Designing a minibinder against an Entamoeba tyrosine phosphatase domain

A tyrosine on a surface loop is the landmark of this site, with a glutamate just before it in the chain and a methionine on a nearby helix. The target is a tyrosine-protein phosphatase domain-containing protein from Entamoeba, possibly a single domain of it, and the binder is a helical miniprotein of 88 residues. None of these binders has been made or assayed, so every structure and every effect on binding is a computed prediction.

Target sequence: MGNNQSVYYPILNEKNQVIKIEDYILLANINDVMNSKFYKTYNIGTIISCGYQKIEYLPVHVNYTHLNADCSSVVIFEKYINIISNFIKDNKRNEKSVVIVSTDKSFHISSLILGYFMKEYEYSFETALNSLESKGFFVQLTEKTTSFLKQLQTIWISSKDQLEPCLMNGLSYQEGAKRFSPVYMNRMC

Starting binder: GFSEETAEKLEEFMFEVFGALFIGMQTASKEDLKLLEKIRKGALKVAKQPSLEGAREMIEVAEKLKDKKVREKLLNALKKIEKELEKN

Here is the predicted structure of the unmutated complex.
């Protein structure tokens, strides 16, 4: 559980193709995104960049958001996971893909995608990791991001299983999702 | 404005400019960074309102870059933009 080693798969190198993680979720490198043919090949609705440097030129019809490399707390980390999830949901509704791209080599987008899989599919950390690795996605984790993911796993499991503390009084968990909180969010599946 | 074919070519060449800027700014010396910032600002203006004067100004600045690889990539893309704008 405290093992921070990761299986290294190249996400993208200069010769790798765009990786389709799931329907409507693509991983690309900056060279792909900065190529007009990319937007003719894929039906892209949104680019999400992660890192220190923003992308400053994209087609006018493509939505853009930037997640700063300064991911210093689990609160910010969870916020980024929620941003990614919301864009995926919105773009999927319109049959368009979300592209996630790292703008520098020090930013590990695999941890954010792991968080997305854990949240969206109620996967454990290990299940999400196996799912991504089986797709050829580069999985590089730090002790910090692994800690964040495990904290979120605990919070999300705790929120899902909440019952009235004193008894099984028949209260349903169907009170609905709560608004996002700085530490965790409730998720109904 | 421009024909759809010209607009498509200009967009393609502008992607090449911003791609080269993106990579160049990551590795630039302090000297080159000043030049790259000038080119970046000019490129943003040309992207909004294409102008032959804007393209030529960027070419003049790019010729001063010390990094040969970045200079050649930028000049190649900028000269394509210049040539396309000269047609019109």
């Amino acid at each position: 559980m405290g093992n921070n080693q990761s299986v290294y798969y190249p996400i993208l190198n200069e010769k790798n193709q765009v990786i389709k993680i799931e329907d409507y979720i693509l991983l690309a490198n900056i060279n792909d995104v900065m190529n007009s043919k990319f937007y003719k090949t894929y039906n892209i609705g949104t680019i999400i960049s992660c890192g220190y440097q923003k992308i400053e030129y994209l087609p006018v019809h493509v939505n853009y958001t930037h997640l700063n490399a300064d991911c210093s707390s689990v609160v910010i980390f969870e916020k980024y996971i929620n941003i990614i999830s919301n864009f995926i949901k919105d773009n999927k509704r319109n049959e368009k893909s979300v592209v996630i791209v790292s703008t520098d080599k020090s930013f590990h987008i695999s941890s954010l995608i792991l968080g997305y899989f854990m949240k969206e599919y109620e996967y454990s950390f290990e299940t999400a990791l196996n799912s991504l690795e089986s797709k050829g996605f580069f999985v590089q984790l730090t002790e910090k991001t692994t800690s964040f993911l495990k904290q979120l796993q605990t919070i999300w499991i705790s929120s899902k299983d909440q019952l009235e503390p004193c008894l099984m009084n028949g209260l349903s968990y169907q009170e609905g999702a709560k608004r996002f909180s700085p530490v965790y969010m409730n998720r109904m599946c | 404005g421009f024909s759809e074919e010209t607009a498509e070519k200009l967009e393609e060449f502008m992607f090449e400019v911003f791609g080269a800027l993106f990579i160049g700014m990551q590795t630039a010396s302090k000297e080159d960074l000043k030049l790259l910032e000038k080119i970046r600002k000019g490129a943003l203006k040309v992207a909004k309102q294409p102008s032959l004067e804007g393209a030529r100004e960027m070419i003049e600045v790019a010729e001063k870059l010390k990094d040969k690889k970045v200079r050649e990539k930028l000049l190649n893309a900028l000269k394509k933009i210049e040539k396309e704008l000269e047609k019109n």

The tyrosine is target Y57. In the starting model it is met by M14, F15 and F18 from the binder's first helix and A47 from its second. Further along the first helix, F22 lies against target I30, Q53 and T103. There are also salt bridges from binder E8 to target K40 and from binder R40 to target E56. Each variant is made from the best design so far, the incumbent, and compared with it.

With L44->K, in the second helix, the binder's predicted hold on the target is about the same. The leucine only grazes target E56, whereas the lysine rests against it and forms a salt bridge; binder E11 also reaches target Y57. E56 already has a partner in binder R40, which may be why another positive charge adds so little. The starting design remains the incumbent.

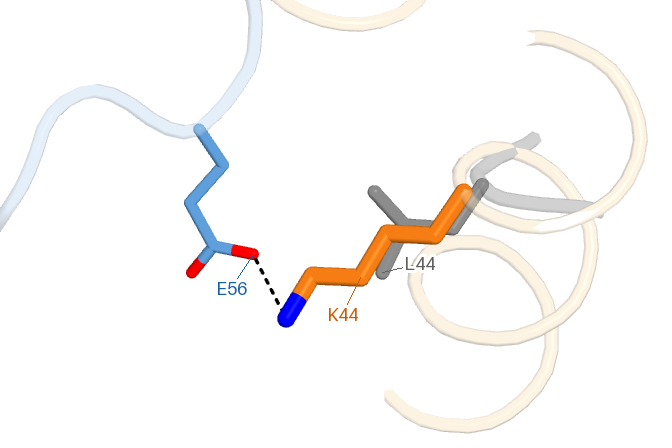
L44->K beside target E56, with the old side chain in gray, the new one in orange and the target residue in blue. Each close-up shows one of several predicted models, with close polar atoms joined by dashes; the description keeps to bonds found in a majority of the models.

With R40->W, the binder is expected to bind far less tightly. The arginine pairs with target E56, but with tryptophan there the complex cannot be placed reliably, so we have no new contacts to read. A bulky, uncharged ring is plausibly a poor neighbor for a carboxylate. We keep R40.

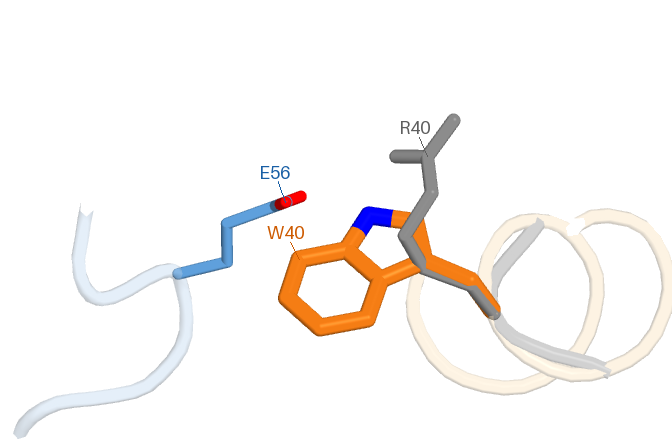
R40->W near target E56, with the variant superimposed on the earlier design's pose.

The model says F15->Y weakens the interface. The phenylalanine, in the first helix, sits among target M34, S36, Y39, Y57, L58 and P59. Tyrosine keeps most of these neighbors but loses L58 and P59, and no hydrogen bond appears for its hydroxyl. I would infer that this largely nonpolar pocket has little room for a longer, polar-tipped ring. The mutation is dropped.

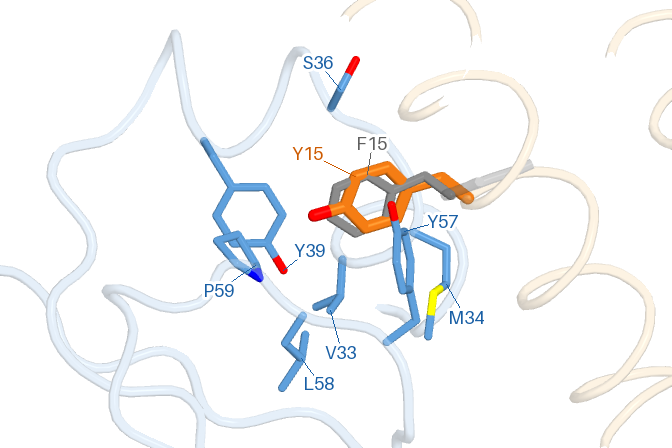
F15->Y among target V33, M34, S36, Y39, Y57, L58 and P59.

With F22->S, the computed hold loosens dramatically. The phenylalanine covers target I30, Q53 and T103, with a backbone hydrogen bond to Q53 as well, while the serine variant has no trustworthy binding mode. A small polar side chain presumably leaves that patch uncovered. The incumbent stands.

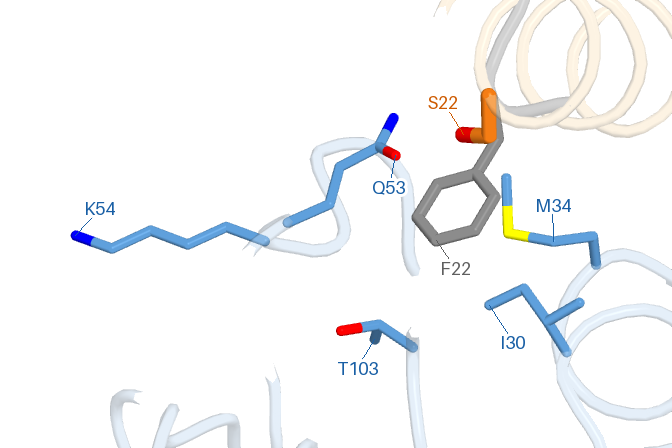
F22->S overlaid on the earlier design's pose, with target I30, M34, Q53, K54 and T103.

With F15->M, the binder is predicted to bind more tightly. Methionine retains the ring's contacts with target M34, S36, Y39, Y57 and P59, giving up only L58. Meanwhile binder E11, one helical turn away, settles against target Y57 and P59 and hydrogen-bonds to the backbone of V60. A slimmer, flexible hydrophobe may fill the pocket while letting the helix sit better against that loop. This variant becomes the incumbent.

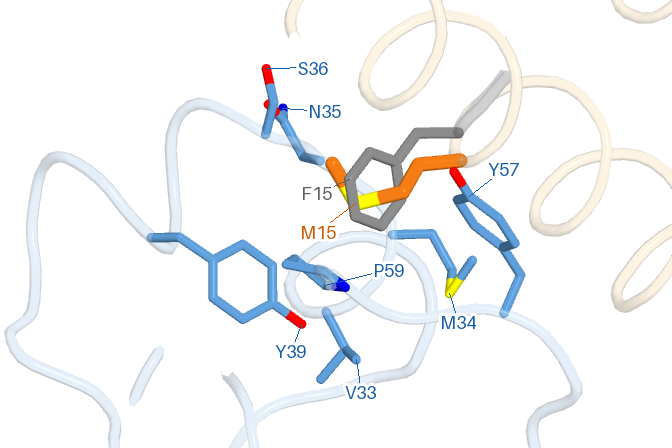
F15->M among target V33, M34, N35, S36, Y39, Y57 and P59.

According to the model, R40->Q leaves the interface essentially intact. The salt bridge to target E56 disappears, and the glutamine only brushes that residue. So the charge pair seems to be worth little, as is common where water competes for both partners, and lost charge alone is unlikely to explain the tryptophan result. With no gain, R40 stays.

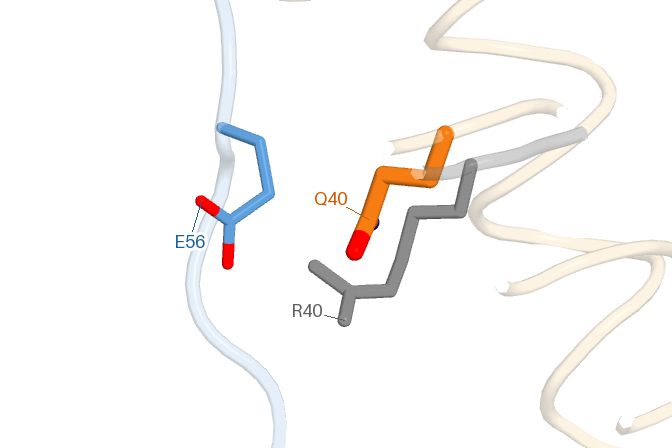
R40->Q beside target E56.

With G19->H, the predicted hold tightens. Glycine, having no side chain, makes only glancing contact with target M34 from the first helix. Histidine reaches across to lie against target N31 and M34 and forms a hydrogen bond with N31, while binder F22 also picks up M34. An imidazole suits such a spot, offering a flat face to the methionine and a polar edge to the asparagine. Replacing glycine may steady the helix too. The new incumbent carries M15 and H19.

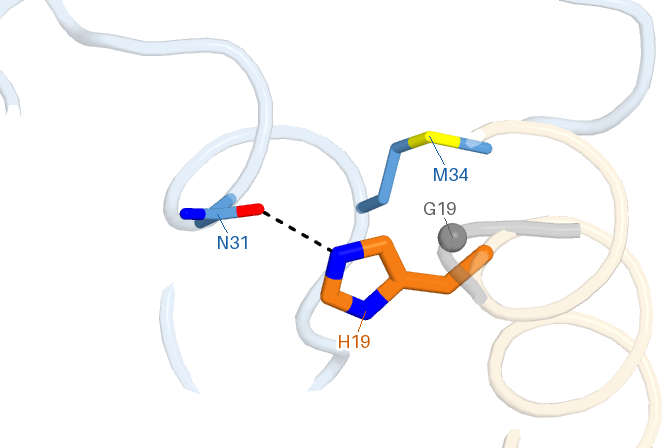
G19->H beside target N31 and M34.

With F18->R, the binder is expected to bind much more weakly. In the incumbent, this first-helix phenylalanine lies against target E56 and Y57. One could imagine arginine pairing with the glutamate, but the prediction settles on no dependable arrangement of the two proteins. The likely cost is the loss of a broad nonpolar ring beside the tyrosine. F18 is retained.

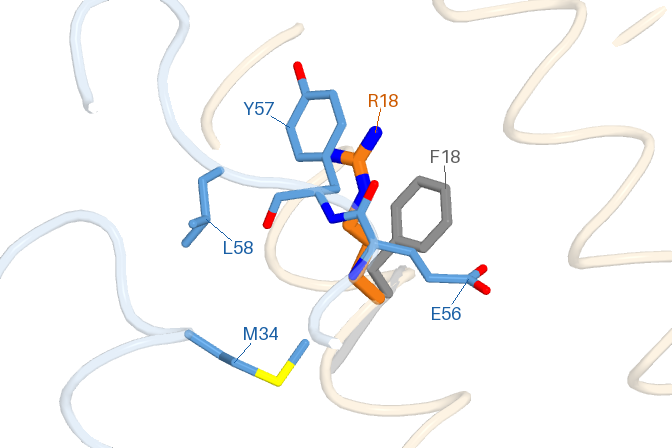
F18->R superimposed on the earlier design's pose, with target M34, E56, Y57 and L58.

The model says M15->Y weakens the interface severely. Tyrosine still meets target M34, S36, Y39 and Y57 and adds N35, but it loses P59. Binder E11 also loses Y57, P59 and its hydrogen bond to the V60 backbone, and a backbone hydrogen bond regained between binder F22 and target Q53 does not make up for that. Tyrosine has now given up P59 in both backgrounds, and this time it also undoes the contacts that came with methionine. We stay with M15.

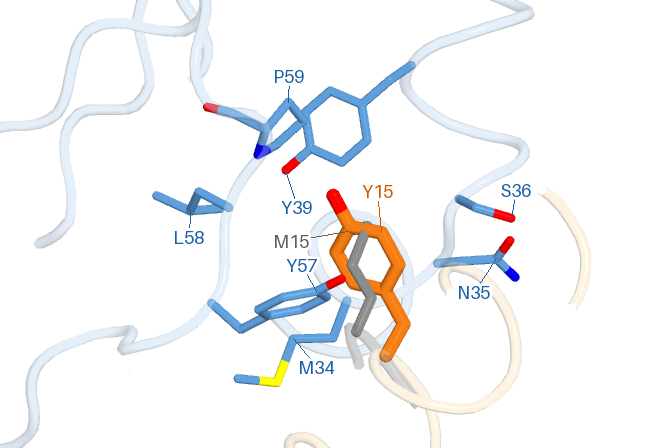
M15->Y among target M34, N35, S36, Y39, Y57, L58 and P59.

With R40->F, the modelled hold loosens. The ring lies against target E56 in place of the salt bridge. Since glutamine gives up the same bridge at no evident cost, the trouble is probably the aromatic group itself, which may shield the carboxylate from water without offering it a partner. That would fit tryptophan as well. The incumbent is unchanged.

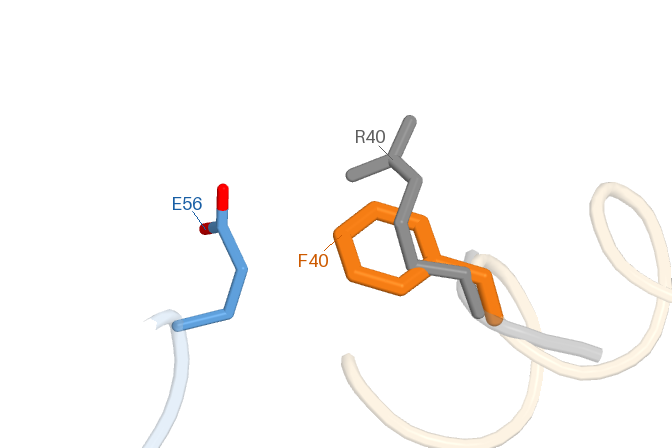
R40->F beside target E56.

With F18->L, the binder is predicted to bind far less tightly. The phenylalanine's contacts with target E56 and Y57 give way to a complex too uncertain to interpret. Leucine is a good helix former and is still hydrophobic, so the position seems to ask for more than that, most likely the reach and flat face of a ring. The mutation is set aside.

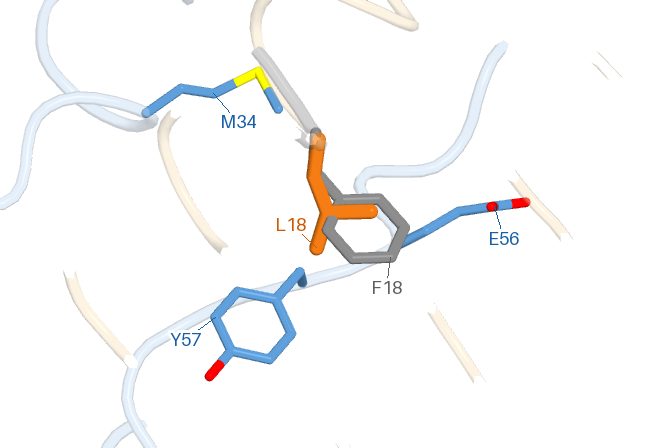
F18->L overlaid on the earlier design's pose, with target M34, E56 and Y57.

In the model, F22->I leaves the interface about as strong as before. Isoleucine keeps target I30 and M34 but lets go of Q53 and T103, while binder Q26 gains a hydrogen bond to the T103 backbone. Taken with the serine result, this suggests that the main job here is covering the nonpolar side chains, which an aliphatic residue can also do. As it brings no advantage, F22 remains.

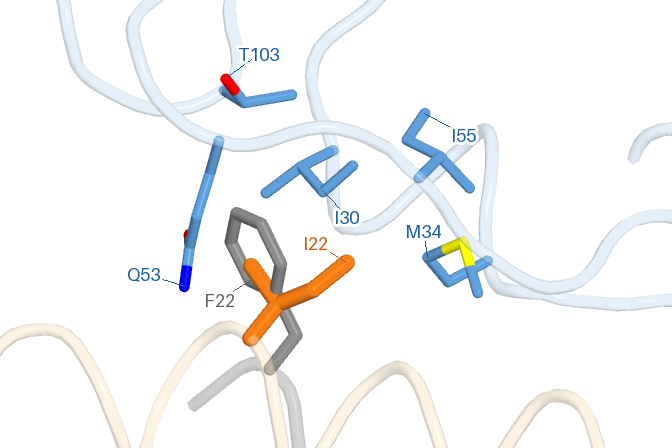
F22->I among target I30, M34, Q53, I55 and T103.

With F18->Q, the predicted hold loosens sharply. On paper the exchange looks reasonable: where phenylalanine lies against target E56 and Y57, glutamine touches M34 and Y57 and hydrogen-bonds to the backbone of both E56 and Y57. The contacts alone do not explain so large a loss. Perhaps those bonds merely replace ones to water, while the ring's nonpolar surface goes unreplaced, consistent with arginine and leucine. We keep F18.

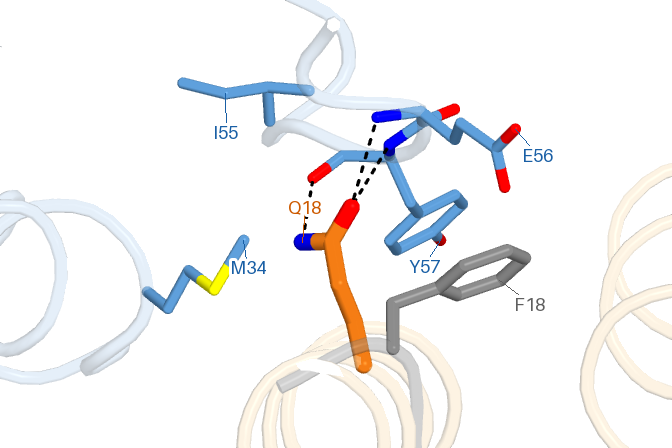
F18->Q among target M34, I55, E56 and Y57.

With M15->R, the binder is expected to bind less tightly. Arginine preserves contact with target M34, Y57 and P59 and hydrogen-bonds to S36 and the Y57 backbone, but loses Y39. Elsewhere, binder F22 gains a backbone hydrogen bond with target Q53, and binder Q26 one to the T103 backbone. Against that, F22 leaves target M34, and binder E11 loses P59 and its bond to V60. The added hydrogen bonds apparently do not pay for putting a charge in this pocket and disturbing the fit around it. M15 stays.

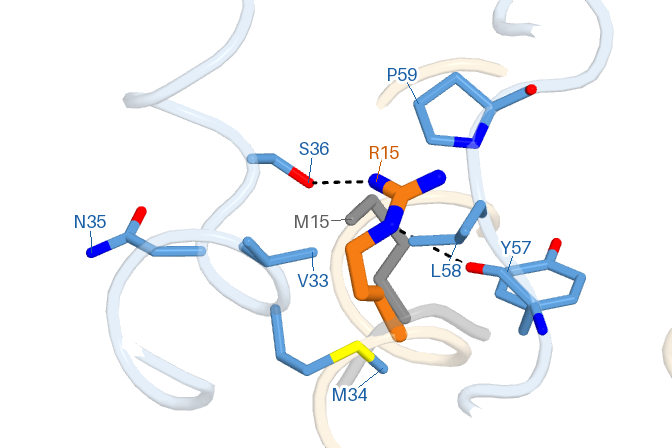
M15->R among target V33, M34, N35, S36, Y57, L58 and P59.

The model says R40->K leaves the interface much as it is. Lysine keeps the positive charge, yet it scarcely reaches target E56 and the salt bridge is gone. As with glutamine, a flexible polar side chain seems to be enough here. The incumbent keeps its arginine.

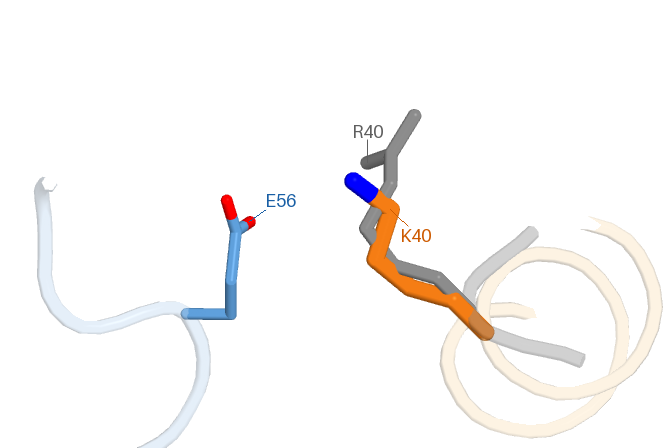
R40->K beside target E56.

The best design overall therefore carries F15->M and G19->H. It is predicted to bind far better than the starting design, and its interface is modelled with confidence.

Final binder: GFSEETAEKLEEFMMEVFHALFIGMQTASKEDLKLLEKIRKGALKVAKQPSLEGAREMIEVAEKLKDKKVREKLLNALKKIEKELEKN

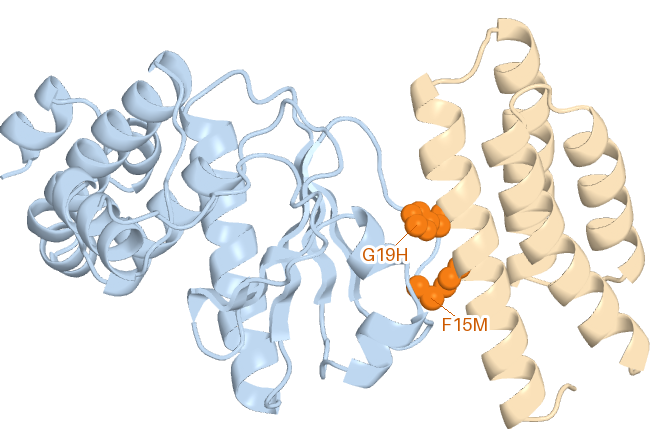
The whole final complex, with the target in pale blue, the binder in pale orange and the side chains that differ from the start as orange spheres.

What the predictions favor against this target is a well-fitted, mostly nonpolar face on the binder's first helix, built on positions 15, 18, 19 and 22. Phenylalanine at 18, against target E56 and Y57, is the least negotiable, as leucine, glutamine and arginine all cost a great deal. At 15, the pocket lined by target M34, S36, Y39, Y57 and P59 prefers flexible methionine to phenylalanine, and disfavors tyrosine and arginine. At 19, histidine does better than glycine, engaging target N31 and M34. Position 22 needs a substantial hydrophobe over target I30 and M34, with phenylalanine or isoleucine serving and serine to be avoided.

Around that core, binder M14 and A47 flank target Y57, and binder E11 ties into the V60 backbone, though none of these is itself varied. Beside target E56, the predictions favor keeping binder position 40 polar and flexible, whether arginine, lysine or glutamine, and free of aromatics, while an extra salt bridge from position 44 buys nothing evident. Above all, they argue against trading the well-fitted nonpolar side chains at 15 and 18 for additional hydrogen bonds.